Point mutations in a minibinder against an archaeal DUF424 protein

The target is a DUF424 family protein from a Candidatus Woesearchaeota archaeon, or possibly one domain of that protein.

Target sequence: MNFIVAQKQGPHGIILIVTDKDLIGHLFSEGNKQLDLTKEFYHGEEKNKEQVKSILGQAQHLHVTGKHAVALGIEQNLIDPKRILWVQQVPHAEVVME

Its binding site is built mostly from strands, with flanking loops and a small helical contribution. The binder is a helical miniprotein of 91 residues.

Starting binder sequence: MSDLEIISEELKKIKDKKLYSKQKEKIIFVLESGDITAIQALDDLFKAKYEKKSPELSKFLATIAKVVSNLSFKEAKKLMKETKEFLEKNN

Computed backbone of the complex, before any changes:
């Protein structure tokens, strides 16, 4: 599985937006929850799992969407499974480093 | 009182200004996404992290998430953008 990664420089470190590639361009809605992956916010470079693993731990803020991206964050001990929100079976997690 | 005014009033209640200053960029980033689920996830995270240490910061995020979640998706995205712009101007 490949991912789409956007990287932004924040005042306290880098911010990473990591999304399962196959979700880009789609909108998911369920009740009062929405994930809108049609937005330019999610545009980025394609990276494989190993490339993403090498950068995830460096970020001060992670914005992670998709079952493979979230699973990777769990594998790296960055995402707490209790902090995952779901929209139409698509998981999303926010991670903030102190 | 408008939704933005409600959010503005909650911002004034934050006592730990240093902690808010550190977290402000993360709040602005999530608001920039316009992703309703993202602000809900950040609220959950802030509650877990700050409910005891800085209950006012936790409440501030809870207020944003509540207001956003009760609007249509179009109006929620508009409010997220307006809130982002408000926070950028009010250091």

At the start, binder helix 2 lies against target Lys8, Pro11, His12, Ile15, Phe41, Gln60 and His61. The following loop passes target Leu35 and Tyr42, and helix 3 crosses the strands bearing target Leu85 and Val96. Helix 5 meets the target stretch from Ser29 to Asp36.

All the structures and binding outcomes here come from prediction, and none has been measured. Each mutant is made from, and compared with, the best design so far, which we call the parent.

1. Changing binder leucine 45 to tyrosine gives what is predicted to be a poorer binder than the parent. Leu45, on helix 3, rests against target Val95 and Val96. The tyrosine keeps those contacts and adds a hydrogen bond to the Val96 backbone, while binder Lys49 reaches target Glu98. These gains do not explain the result. Perhaps the valine patch suits a compact aliphatic side chain better than a large ring with a polar tip. Leu45 stays.

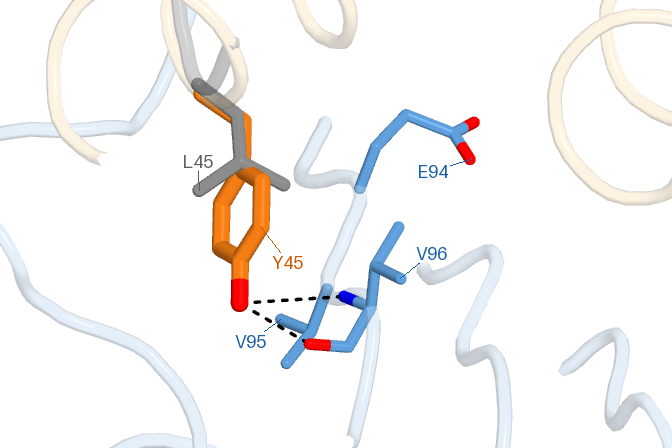
Binder leucine 45 to tyrosine beside target Glu94, Val95 and Val96, with the old side chain in gray, the new one in orange and the target residues in blue. The close-ups each come from a single predicted structure, whose polar contacts are dashed; the text goes by what most predictions agree on, which may be fewer bonds.

2. The mutant combining phenylalanine 29 to leucine with valine 30 to isoleucine behaves in the model as an improved binder. On helix 2, Phe29 contacts target Lys8, Ile15, Ile17, Phe41, His61 and His63, and the smaller leucine keeps all but Ile17 and His63. Ile30 settles against target His61 and Glu94, which valine only grazes. Binder Glu32 gains contact with target Phe41, although backbone hydrogen bonds are lost from binder Ser33 and Gly34 to target Lys39, and from binder Thr37 to target Gln34. This comparison cannot say which mutation helps. Both pass into the new parent.

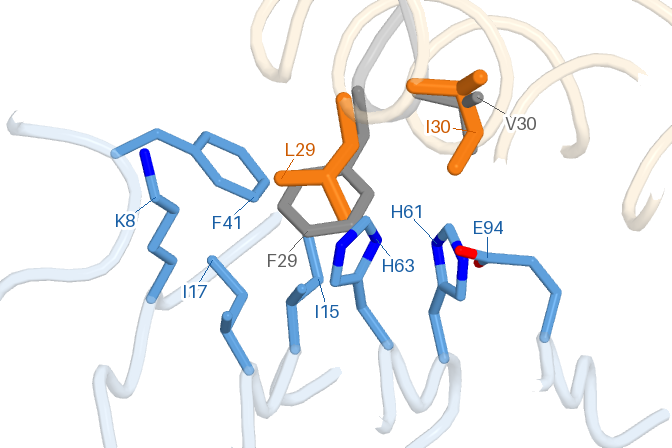
Binder phenylalanine 29 to leucine and valine 30 to isoleucine, with target Lys8, Ile15, Ile17, Phe41, His61, His63 and Glu94.

3. For phenylalanine 73 to threonine, the computed outcome is looser binding than the parent's. The ring of Phe73 extends from helix 5 to cover target Asn32, Lys33 and Gln34, whereas threonine only brushes Gln34. Even polar residues offer backbone and methylene groups for a ring to lie on, and losing that coverage is the likely cost. The parent keeps Phe73.

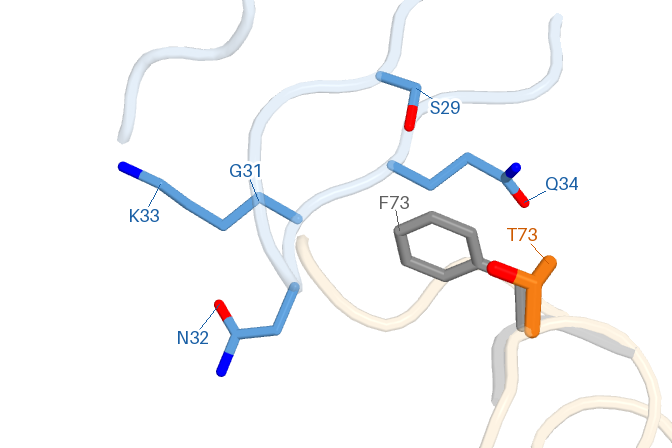
Binder phenylalanine 73 to threonine, with target Ser29, Gly31, Asn32, Lys33 and Gln34.

4. Returning binder isoleucine 30 to valine is predicted to make a better binder than the parent. The shorter side chain draws back from target His61 and Glu94. Binder Ser33 recovers its backbone hydrogen bond to target Lys39, while binder Glu25 and Lys26 lose theirs to target Gln60. Extra hydrophobic bulk may be unwelcome beside a histidine and a carboxylate. This mutant becomes the parent, and since it differs from the start only by Leu29, we can now credit the earlier gain to the leucine. Presumably it fits that patch better than phenylalanine does, despite touching less of it.

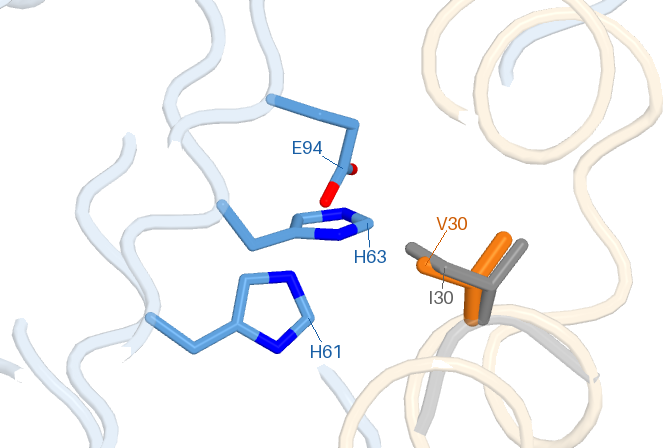
Binder isoleucine 30 to valine, with target His61, His63 and Glu94.

5. The aspartate 35 to asparagine mutant is modelled as an improved binder. This residue sits in the loop between helices 2 and 3, where aspartate lies against target Leu35 and Tyr42 and hydrogen bonds to Tyr42 and the backbone of target Asp36. Asparagine preserves the hydrogen bonds and nestles against Leu35 and Asp36. Elsewhere, binder Glu25 and Lys26 regain their bonds to target Gln60, and binder Ser33 loses its bond to target Lys39. A plausible reading is that the amide does the same polar job without putting a negative charge next to Asp36. Asn35 joins Leu29 in the parent.

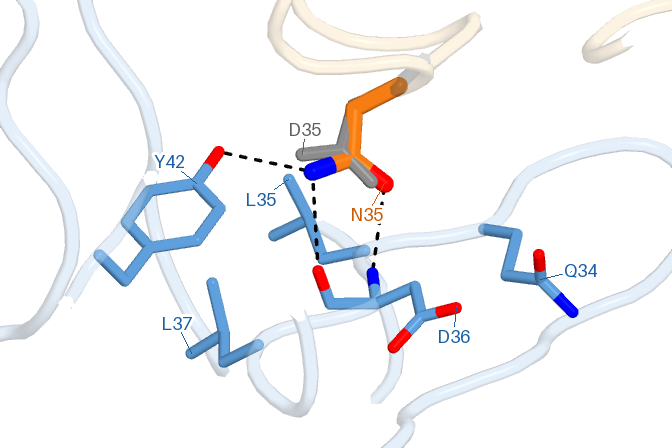
Binder aspartate 35 to asparagine, with target Gln34, Leu35, Asp36, Leu37 and Tyr42.

6. With serine 33 changed to valine, binding is expected to be looser than the parent's. Ser33 ends helix 2 against target Phe41, and valine extends that contact to target Tyr42 and His63. Helix 3 also gains contacts, including hydrogen bonds to the target backbone at Asn32 and Gln34. However, binder Glu32 loses its salt bridge to target Lys8 and its contact with Phe41, and binder Lys26 no longer leans on target Gln60. The branched side chain may be nudging helix 2 out of its seat. Ser33 is retained.

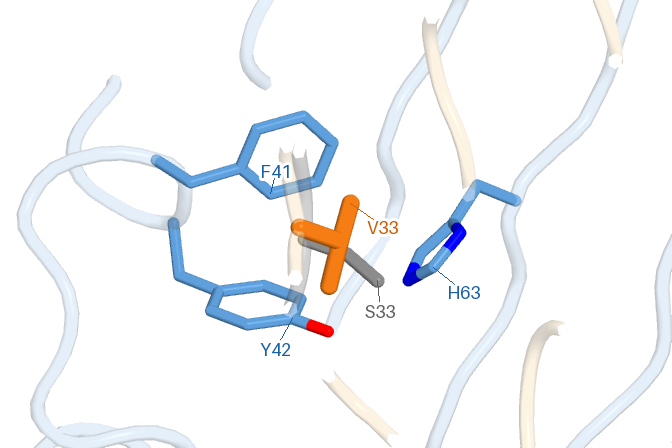
Binder serine 33 to valine, with target Phe41, Tyr42 and His63.

7. Changing binder aspartate 44 to glutamate leaves predicted binding on par with the parent. Asp44, on helix 3, forms a salt bridge with target Arg83. Glutamate has the same charge but is a methylene longer, and it only skims Arg83 and target Leu85. The bridge therefore seems to contribute little, as is common for ion pairs that must compete with water. The mutation is not kept.

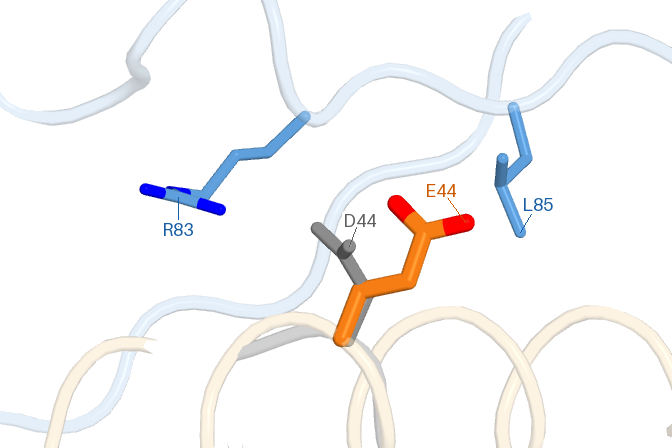
Binder aspartate 44 to glutamate, with target Arg83 and Leu85.

8. The mutant pairing glutamate 25 to glutamine with asparagine 35 to serine behaves in the model as the parent's equivalent. On helix 2, Glu25 touches target Pro11 and His12 and hydrogen bonds to His12 and Gln60, but glutamine keeps only the proline contact. Ser35 preserves the loop's bonds to target Tyr42 and the Asp36 backbone. Binder Ile36 and Thr37 gain backbone hydrogen bonds with target Gln34, and binder Gln40 bonds to the target Asn32 backbone, while binder Lys26 and Leu42 leave target Gln60 and Glu94, respectively. Gains and losses may cancel, or each may be small. Neither mutation is carried forward.

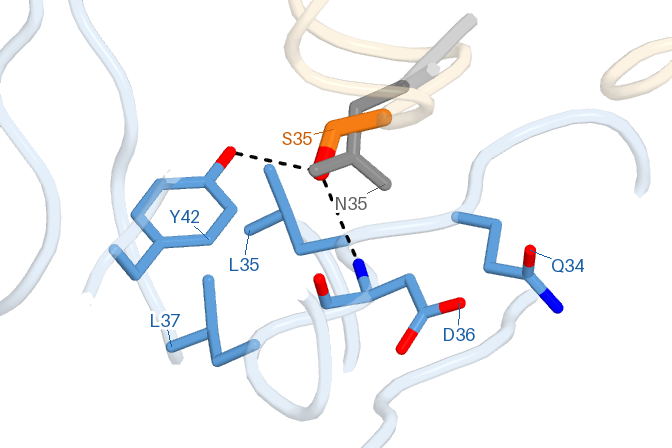
Binder asparagine 35 to serine, with target Gln34, Leu35, Asp36, Leu37 and Tyr42.

9. For glutamate 25 to tyrosine, the computed outcome is binding about level with the parent's. The ring lies against target Pro11 but gives up the hydrogen bonds to target His12 and Gln60, and binder Lys26 also loses its bond to Gln60. As with glutamine at this position, the proline contact survives and the polar network appears dispensable. Glu25 stays.

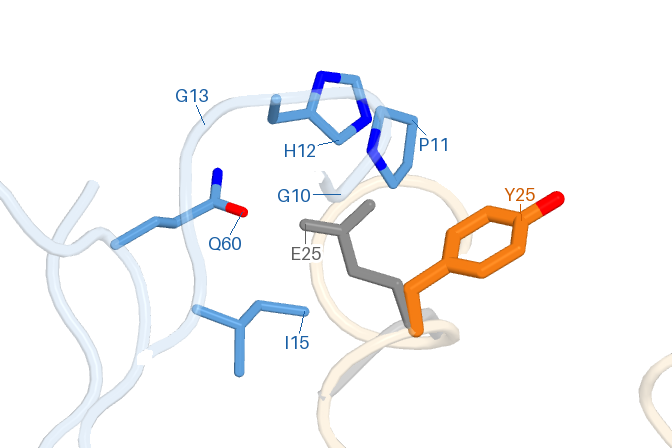
Binder glutamate 25 to tyrosine, with target Gly10, Pro11, His12, Gly13, Ile15 and Gln60.

10. Changing binder glutamate 32 to tryptophan gives a design predicted to match the parent. Glu32, on helix 2, pairs with target Lys8 and touches target Phe41. Tryptophan lies against both, and its backbone hydrogen bonds to target Lys39, while binder Glu25 loses its bond to target His12. An indole alongside a lysine can be favorable, which may compensate for the missing salt bridge. The parent is unchanged.

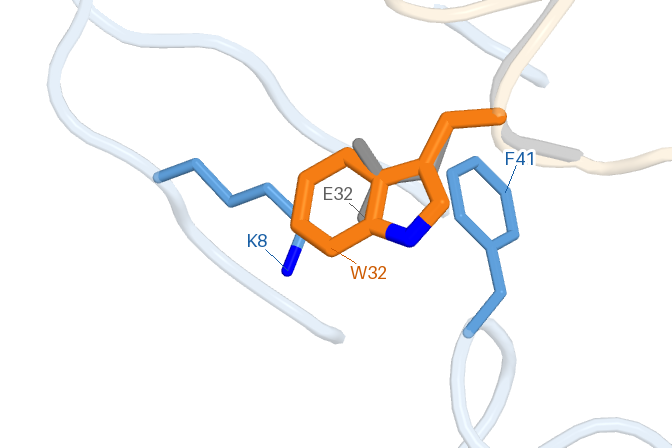
Binder glutamate 32 to tryptophan, with target Lys8 and Phe41.

11. The mutant carrying asparagine 35 to serine alone is modelled as a binder equivalent to the parent. Serine is less snug against target Asp36, but still bonds to its backbone and to target Tyr42, and still touches target Leu35. The bonds from helix 3 to the target backbone seen in mutant 8 reappear, so they do not need Gln25. Meanwhile, binder Glu25 and Lys26 lose their hydrogen bonds to the target. A small, neutral polar group seems sufficient at position 35, but with no gain, Asn35 stays.

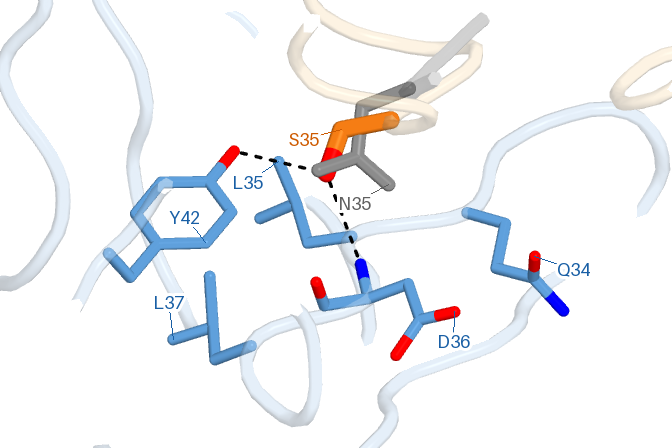
Binder asparagine 35 to serine, shown beside target Gln34, Leu35, Asp36, Leu37 and Tyr42.

12. With isoleucine 36 changed to lysine, binding is expected to be much like the parent's. Ile36 begins helix 3 and leans on target Lys33, whereas lysine hydrogen bonds to target Asn32. Binder Ser69 gains a backbone bond to Asn32 too, and binder Gln40 and Lys77 settle against target Leu85 and Asp36, respectively. The salt bridge from binder Asp44 to target Arg83 is lost. Trading a nonpolar contact for a polar one appears roughly neutral here, and the mutation is dropped.

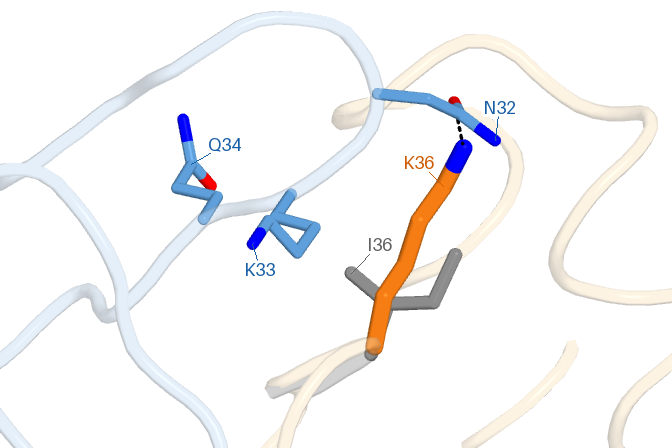
Binder isoleucine 36 to lysine, with target Asn32, Lys33 and Gln34.

13. Changing binder asparagine 35 to tryptophan is predicted to make a far poorer binder than the parent. The mutant cannot be placed reliably on the target, so there are no new contacts to read. Aspartate, asparagine and serine all fit beside target Leu35 while bonding to target Tyr42 and the Asp36 backbone. An indole is probably too large for that space and unable to reproduce those bonds. Asn35 remains.

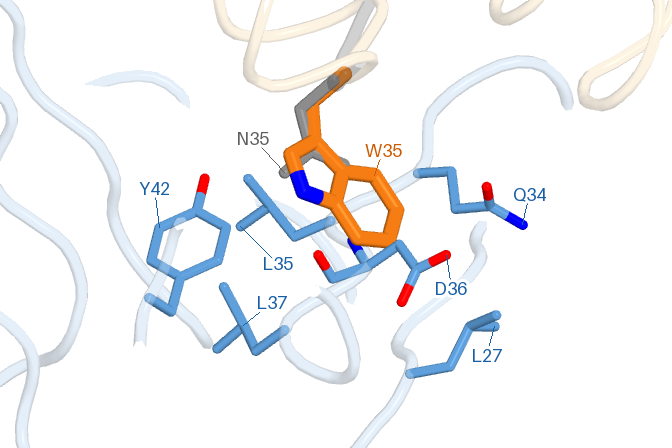
Binder asparagine 35 to tryptophan, laid onto the parent's pose, with target Leu27, Gln34, Leu35, Asp36, Leu37 and Tyr42.

14. The tyrosine 50 to leucine mutant behaves in the model much as the parent does. Tyr50, on helix 3, makes only glancing contact with target Val96, and leucine makes no persistent contact at all. Binder Val30 moves against target Glu94, while binder Glu25 and Lys26 again lose their hydrogen bonds. Position 50 looks peripheral in this parent, and the tyrosine is left in place.

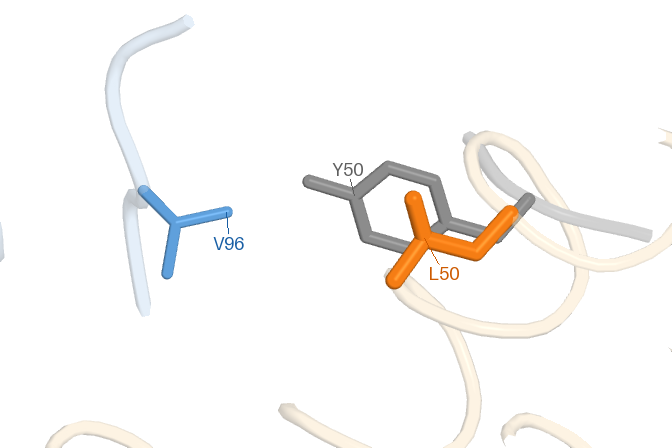
Binder tyrosine 50 to leucine, with target Val96.

15. For isoleucine 36 to arginine, the computed outcome is binding on par with the parent's. Arginine gives up the contact with target Lys33 and hydrogen bonds to the side chain and backbone of target Asn32. Binder Lys22 and Lys77 also come to rest against target His12 and Asp36, respectively. As with lysine, the new bonding may only repay the lost nonpolar contact and the cost of ordering a flexible side chain. Ile36 stays.

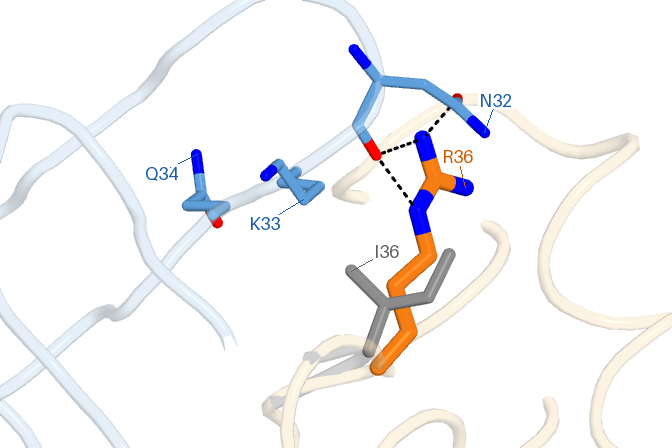
Binder isoleucine 36 to arginine, with target Asn32, Lys33 and Gln34.

16. Changing binder serine 21 to asparagine leaves predicted binding about the same. Either side chain, on helix 2, has only marginal contact with target His12. Binder Glu25 loses its bond to that histidine, and binder Lys77 sits more closely against target Asp36. The position is probably too far out for so modest a change to matter, and Ser21 is kept.

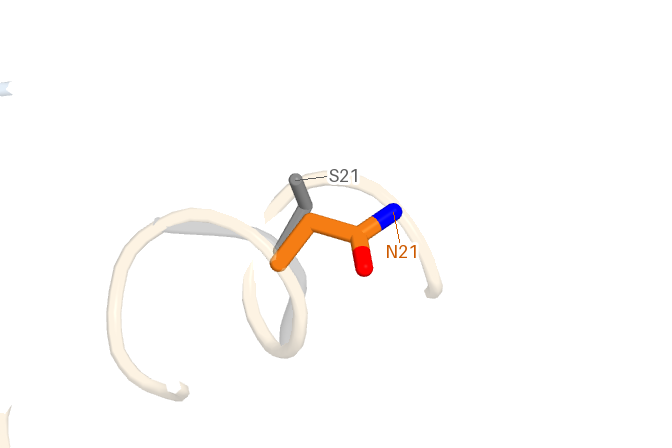
Binder serine 21 to asparagine, with no target residue near enough to be drawn.

17. The alanine 48 to glutamine mutant is modelled as a binder equivalent to the parent. Ala48, on helix 3, scarcely reaches target Arg83, whereas glutamine lies along it and forms a hydrogen bond. Other contacts shift both ways: binder Thr37 gains target His92, for example, while binder Leu42 loses target Glu94. Together with mutant 7, this suggests that making or breaking a bond to Arg83 counts for little. The mutation is not adopted.

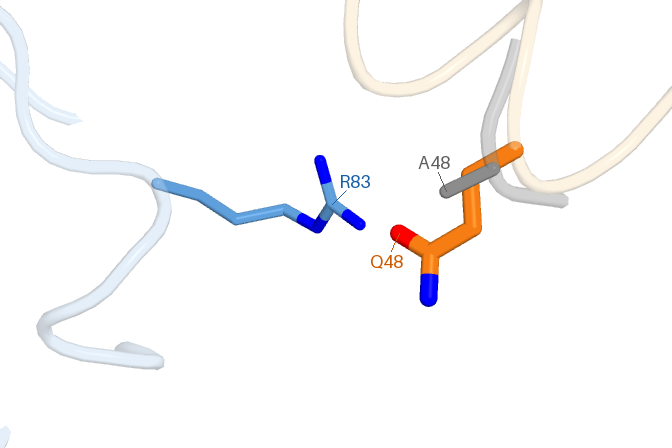
Binder alanine 48 to glutamine, with target Arg83.

The best design overall is mutant 5, which carries phenylalanine 29 to leucine and aspartate 35 to asparagine. It is predicted to bind far better than the starting design, and its interface is modelled with confidence.

Final binder sequence: MSDLEIISEELKKIKDKKLYSKQKEKIILVLESGNITAIQALDDLFKAKYEKKSPELSKFLATIAKVVSNLSFKEAKKLMKETKEFLEKNN

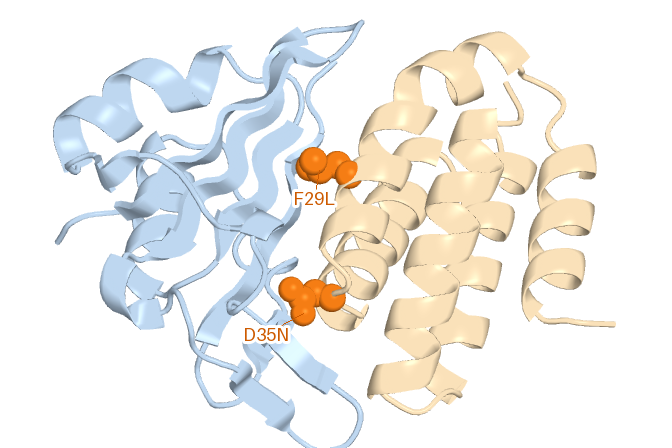
The whole final complex, with the target in pale blue, the binder in pale orange and the side chains that differ from the start as orange spheres.

Against this target, the predictions favor well-fitting side chains over additional contacts. On binder helix 2, they prefer leucine to phenylalanine at position 29, facing target Ile15, Phe41 and His61, with valine at 30 and serine at 33. At loop position 35 they favor a small, neutral hydrogen bonder, asparagine or serine, to engage target Tyr42 and the Asp36 backbone. They also favor leucine at binder position 45, against target Val95 and Val96, and the broad ring of phenylalanine at 73, over target Asn32 to Gln34. Binder Thr37 and Lys77 keep polar contacts with target Gln34 in the final model, although no mutation tests their importance.

Binder positions 21, 25, 32, 36, 44, 48 and 50 tolerate the substitutions tried, with no predicted gain. What the predictions discourage is shrinking Phe73 to threonine, placing a negative charge at 35, and adding bulk at 29, 30, 33 or 45. Above all, they argue against a large aromatic side chain at position 35.